How do you grip a surface that is acidic in one place, basic in another and greasy in between? That is the problem on human Elongator complex protein 6, ELP6, where our site combines a helix bearing carboxylates with strands bearing arginines and hydrophobic side chains.

Here is the target: MFVELNNLLNTTPDRAEQGKLTLLCDAKTDGSFLVHHFLSFYLKANCKVCFVALIQSFSHYSIVGQKLGVSLTMARERGQLVFLEGLKSAVDVVFQAQKEPHPLQFLREANAGNLKPLFEFVREALKPVDSGEARWTYPVLLVDDLSVLLSLGMGAVAVLDFIHYCRATVCWELKGNMVVLVHDSGDAEDEENDILLNGLSHQSHLILRAEGLATGFCRDVHGQLRILWRRPSQPAVHRDQSFTYQYKIQDKSVSFFAKGMSPAVL

And here is our starting nanobody: QVQLVESGGGLVQAGGSLRLSCAASGRTFSSYAMAWFRRAPGKEREFVAAISRSGGYTFYTDSVKGRFTISRDHAKNTVSLQMNSLRPEDTAVYYCAADTEGFYLVEPDEYDYWGQGTRVTVSA

This is the structural model for those sequences.
Amino acid sequence: MFVELNNLLNTTPDRAEQGKLTLLCDAKTDGSFLVHHFLSFYLKANCKVCFVALIQSFSHYSIVGQKLGVSLTMARERGQLVFLEGLKSAVDVVFQAQKEPHPLQFLREANAGNLKPLFEFVREALKPVDSGEARWTYPVLLVDDLSVLLSLGMGAVAVLDFIHYCRATVCWELKGNMVVLVHDSGDAEDEENDILLNGLSHQSHLILRAEGLATGFCRDVHGQLRILWRRPSQPAVHRDQSFTYQYKIQDKSVSFFAKGMSPAVL
Amino acid sequence: QVQLVESGGGLVQAGGSLRLSCAASGRTFSSYAMAWFRRAPGKEREFVAAISRSGGYTFYTDSVKGRFTISRDHAKNTVSLQMNSLRPEDTAVYYCAADTEGFYLVEPDEYDYWGQGTRVTVSA
């Protein structure tokens, strides 16, 4: 996890709020460092984590996780991390007979548009244990990324319904947290992307938006992060608050600077 | 650079209807989320309705939901607010606003561009 991001969010693994949906989005840049941050954060918080990885491999996240001080291999072996690997599962789904239910069965033409099996997988992965003692602090769902579902021909409404069911189960019933990534295509003609981003924004308590710099060469600044705090249950009572920082990604850390200040100036 | 000009305000009896229009100038209209705000006498600006840059997502404050409809026309570079079943408490100056991020936002200080406003008066 990135300590400087925790400072901006005024949180630590021991003090994280529960029952929240966090939207991660990026425009003209790669915001995946935010996914790695929250994955390591919640593993260090001793949470039960269900991670739906629709593009990248387990090995990819494991390599980055090690740099951030977590072993994804050990977390999975001890039952803390349930990892769904979309790329590997896509191969399995394509080459096997359609006789067994699968969380990613929407990849089969006969099941296109049906995200209920994926929701059932998430619910089963995060359900409470009947032993009477909580082994994990709370459940967490991470999804990297929902834009892949749109690319596979899902409608934005179907994806929003899936997230609503997950939020009702993970956030409301189980008092856990959710973190989802959506890429902003930046294309006004991309109506499904626009509906998904705005629909998720409406349900979110926190939005982290990573943006690429417009022009010029700046080796000391890699992008801009906007942090938007929301109260979706009481919008008329609570004001949304927005803060903007520039950032630089390093091998094991991310540095943040107030808008209008850069490492070259300070 | 965007200039916003509202029109369609006026005096109407309670239960009546008005249609507000916001004409936008500039090449980047399709890149902006658009919103309507209003300022009642003695009050601060409050959010009324928003429409996403594609027009695919709309959001309304609770007091106008079901009565007001926001829409946009990319060919004409306009945003409209159809206001039905008007009430005296809808009396305000109505402002059009534009945001470059494409999210709907409810806070006035998050919007980059503003029109001058159009007055709506609803008599009892």

Every structure and outcome you will meet is computed, and nothing has been measured. Numbering runs sequentially along each chain, without an antibody scheme.

At the outset, the binder's CDR2 loop surrounds target D194 with S52, R53 and S54, while CDR3 reaches across to the strands.

Our first design, E101S+L105M, is predicted to sit slightly above the starting nanobody. In CDR3, E101 pairs with target R226 but lies near the like-charged E211. Serine gives up both and hydrogen-bonds to target R209 through backbone, while M105 settles against R226. Binder E110 also loses its salt bridge to R226, so I read this as a trade with a small profit. We keep both changes.

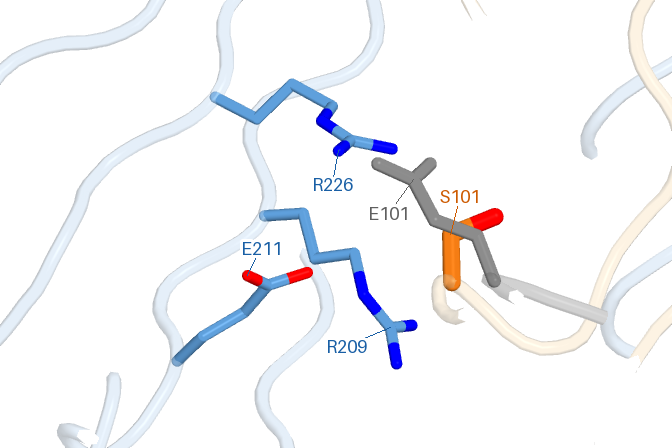
E101S beside target R209, E211 and R226, with the old side chain gray, the new one orange and target residues blue. Only one of the repeated predictions is pictured each time, with dashes for its possible hydrogen bonds; the discussion ignores those that don't recur across predictions.

Y57W+M105L likely disfavors complex formation, and heavily. In the best design so far, Y57 of CDR2 lies against target N198 and G199, where glycine leaves room for a flat ring on the helix. The variant finds no reliable pose. Perhaps tryptophan is too large, though two things have changed.

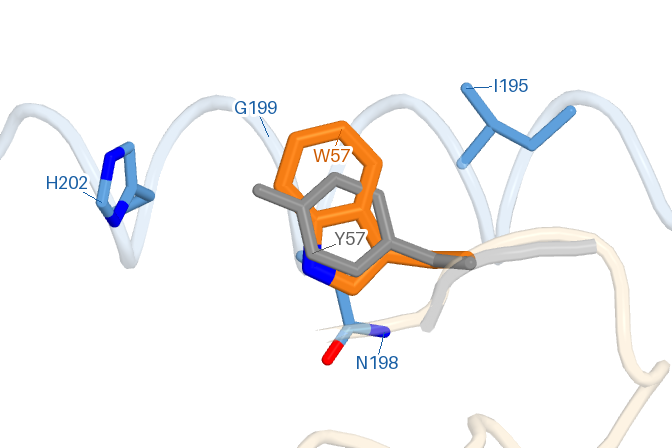
Y57W with target I195, N198, G199 and H202.

Looking at Y57S+M105L+V106Y, the predicted verdict is probably unfavorable. We remove the ring from the helix, take methionine away from target R226, and enlarge a CDR3 residue that only grazes target D240. The resulting placement is uncertain, so I cannot apportion blame.

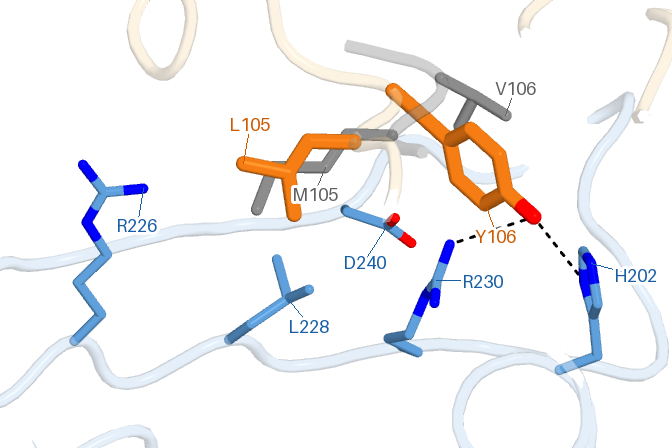
V106Y and M105L with target H202, R226, L228, R230 and D240.

Next comes R53Y+Y57S+F103S, and the computed verdict is a severely impaired binder. Gone are the charge that pairs R53 with target D184, the ring at 57, and the CDR3 ring resting on target N198, S201, I207 and R209. Any of these could matter, and no trustworthy pose remains to tell us which.

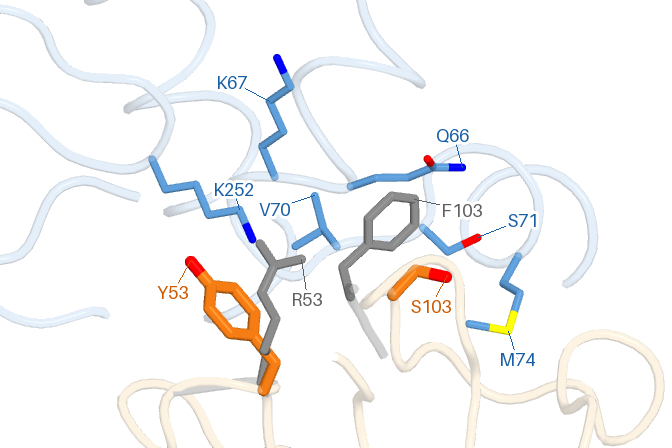
F103S and R53Y, with the old binder laid onto the new pose, near target Q66, K67, V70, S71, M74 and K252.

My guess, from the prediction, is that S31R+Y57T+M105L greatly weakens binding. Again the binder has no dependable placement. S31, in CDR1, has no lasting contact to lose, and the starting nanobody docks with leucine at 105, so I suspect that threonine cannot cover the helix as tyrosine does.

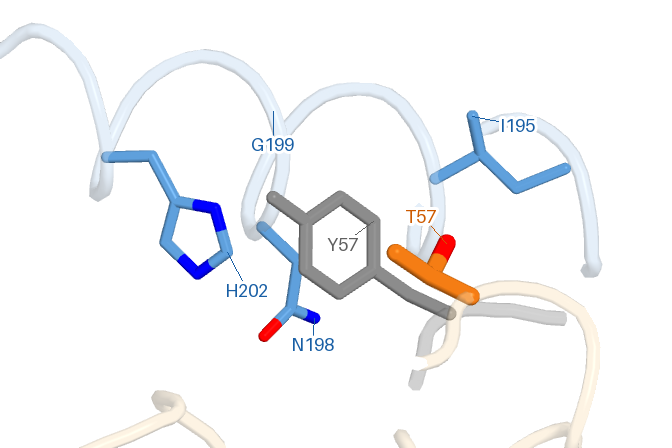
Y57T with target I195, N198, G199 and H202.

Modelling places S31R+S101T+M105L+V106T+E107S above the best design so far. T106 brings a hydroxyl where valine has a methyl, and now hydrogen-bonds to target D240 and touches P235. S107 bonds to the backbone of D240, and removes a negative charge from its neighborhood. T101 keeps the bond to target R209 and reaches R226, while L105 makes only glancing contact and R31 nothing steady. Binder E110 regains its salt bridge too. Small polar groups around D240 plausibly help, but all five changes go forward together.

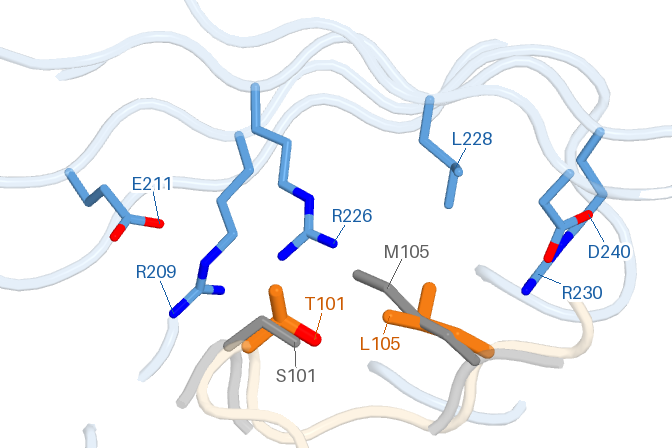
S101T and M105L with target R209, E211, R226, L228, R230 and D240.

T101S+Y104W likely disfavors complex formation. Y104, in CDR3, hydrogen-bonds to target H202 and, through backbone, to N198 and R230. Tryptophan still leans on H202 but retains only the bond to N198, and S101 keeps its bond to target R209 with less packing. The missing tyrosine hydroxyl may be part of the cost.

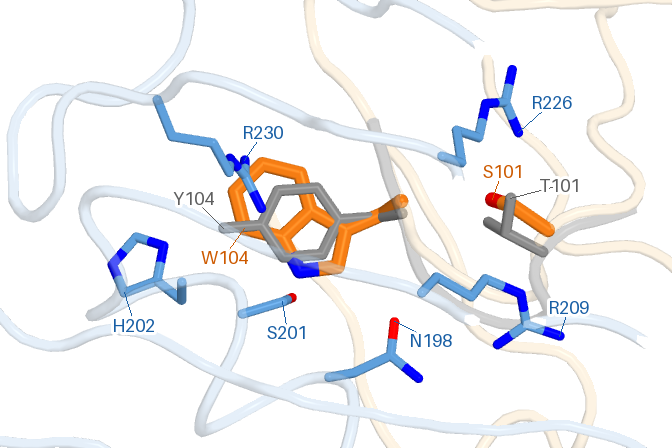
Y104W and T101S with target N198, S201, H202, R209, R226 and R230.

For T101S+L105M, the predicted binding verdict is favorable. Serine again sheds packing on target R209 and R226, but flexible methionine now rests on L228, which leucine only brushes. Binder F103 also reaches L228, and Y104 lies against target R230. We keep the pair. Since T101S appears here too, Y104W looks the likelier culprit in the previous design.

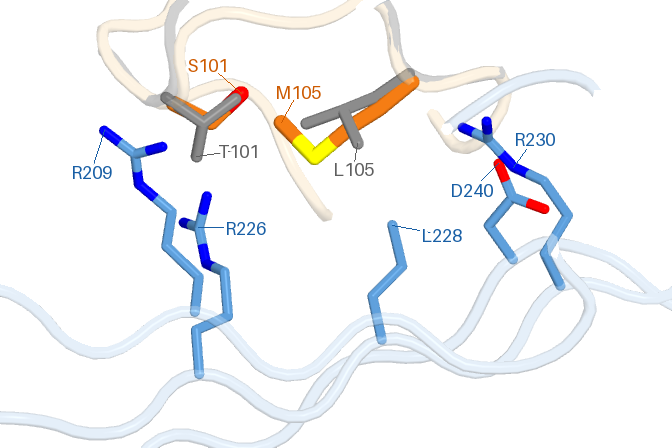
T101S and L105M with target R209, R226, L228, R230 and D240.

Now R27F+S30R, both in CDR1: the prediction is an impaired binder. Position 27 has no steady contact either way, while R30 meets target A188 and forms a salt bridge with E189. Elsewhere, however, binder R53 loses its bridge to D194, F103 its contact with L228, and Y104 its backbone bond to N198. A new ion pair at the edge apparently cannot repay losses at the center.

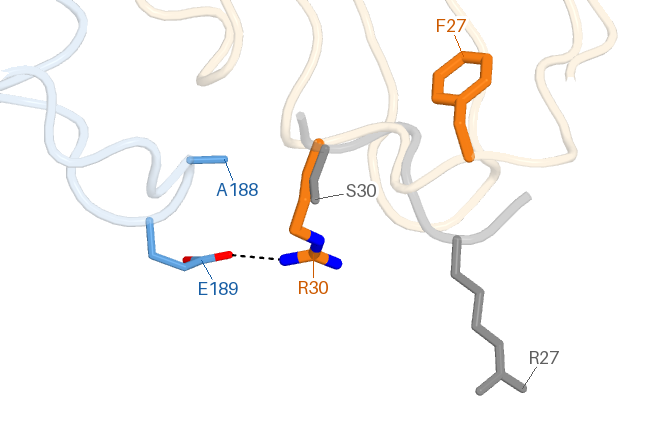
S30R and R27F with target A188 and E189.

I expect that S30R+A33V+F103Y strengthens binding. Y103 preserves the old ring's contacts with target L197, N198, S201, I207 and L228 and adds R209, while binder M105 picks up R226. Tyrosine seems suited to a hydrophobic patch with a polar rim. This time R30 only skims target A188 and E189, and V33, also in CDR1, makes no stable contact. None is tested alone, and we carry all three onward.

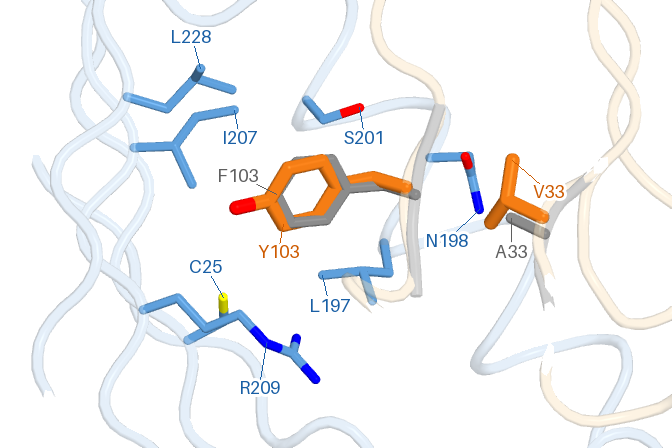
F103Y and A33V with target C25, L197, N198, S201, I207, R209 and L228.

The calculation puts R27F+F59H+K65E+D109E above the best design so far. In CDR2, H59 touches target H202 more lightly than phenylalanine does. Position 27, framework position 65 and CDR3 position 109 have no persistent target contact before or after, and binder R45 loses a backbone bond to target R239. The contacts do not explain this gain, but the four changes stay.

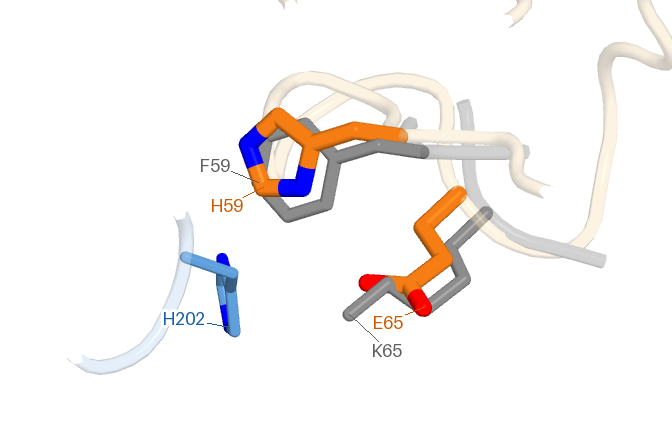
F59H and K65E with target H202.

Y57E likely disfavors complex formation by a wide margin. Here position 57 changes alone, and that suffices to leave no convincing pose. We lose the ring over target N198 and G199 and offer a carboxylate to an already acidic helix. Repulsion may contribute, but with neutral replacements also appearing in poorer designs, I infer that tyrosine's shape matters.

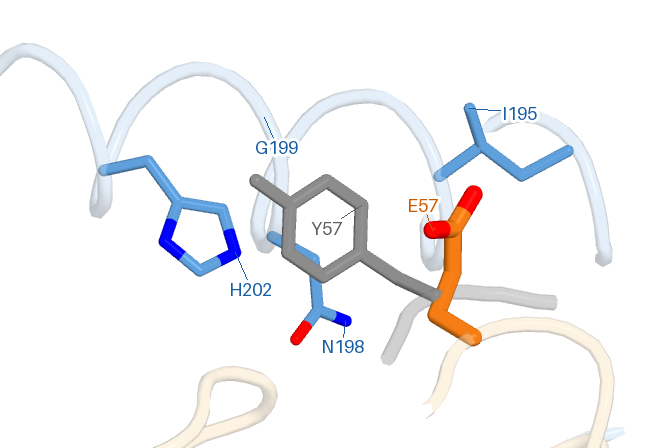
Y57E with target I195, N198, G199 and H202.

Looking at T100Y+E109D, the computed verdict is unfavorable. In CDR3, position 100 exchanges a faint touch on target R209 for an equally faint one on target K28, and 109 still has no steady partner. The larger ring seems to buy nothing, though these contacts leave the decline unexplained.

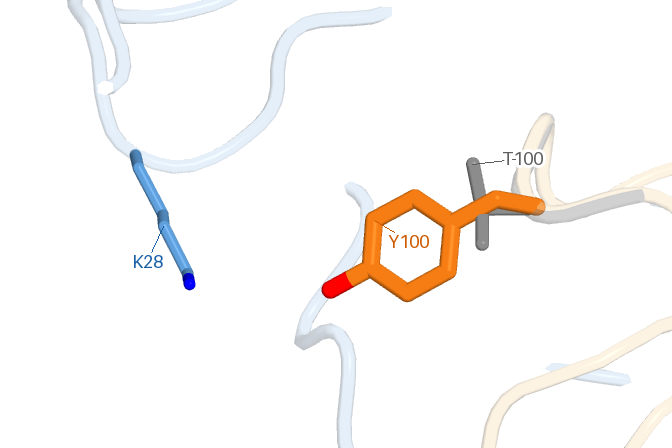
T100Y with target K28.

Then we have R30W, and the modelled verdict is an impaired binder. Both side chains rest on target A188, and the variant even adds contacts elsewhere, including binder Y57 with target I195. Arginine may suit this acidic loop better, but the contacts alone give no reason for the drop.

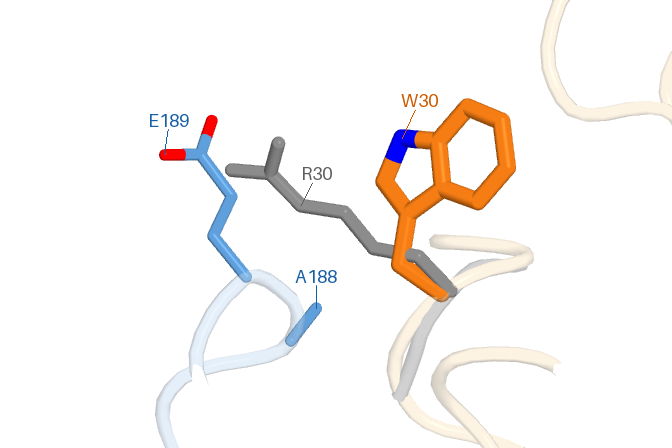
R30W with target A188 and E189.

The best design overall is therefore the one completed by R27F+F59H+K65E+D109E. It is predicted to bind far better than the start, with a confidently modelled interface.

Here is its sequence: QVQLVESGGGLVQAGGSLRLSCAASGFTFRRYVMAWFRRAPGKEREFVAAISRSGGYTHYTDSVEGRFTISRDHAKNTVSLQMNSLRPEDTAVYYCAADTSGYYMTSPEEYDYWGQGTRVTVSA

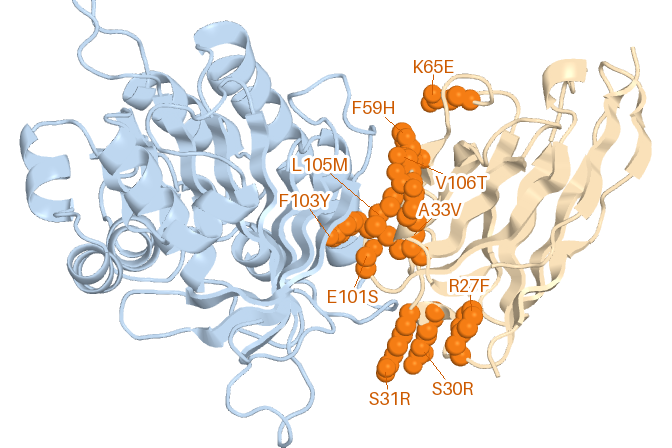
The whole final complex, with the target pale blue, the binder pale orange and side chains that differ from the start as orange spheres.

So what does ELP6 want from a binder? In CDR2, the predictions favor small hydroxyls at 52 and 54 for target D194, arginine at 53 for D184 and D194, and, most clearly, tyrosine at 57 over N198 and G199. In CDR3, they favor tyrosine at 103 on the patch around target L197, I207 and L228, and tyrosine at 104 against H202 and R230. Around those rings, judging from grouped changes, they favor a small neutral residue at 101 by target R209, methionine at 105 on L228, and small hydroxyl side chains at 106 and 107 by D240. Binder D99 supplies the charge partner for target R226.

The predictions argue against replacing Y57, against tryptophan at 30 and probably at 104, and against gaining a peripheral contact at the expense of the central ones.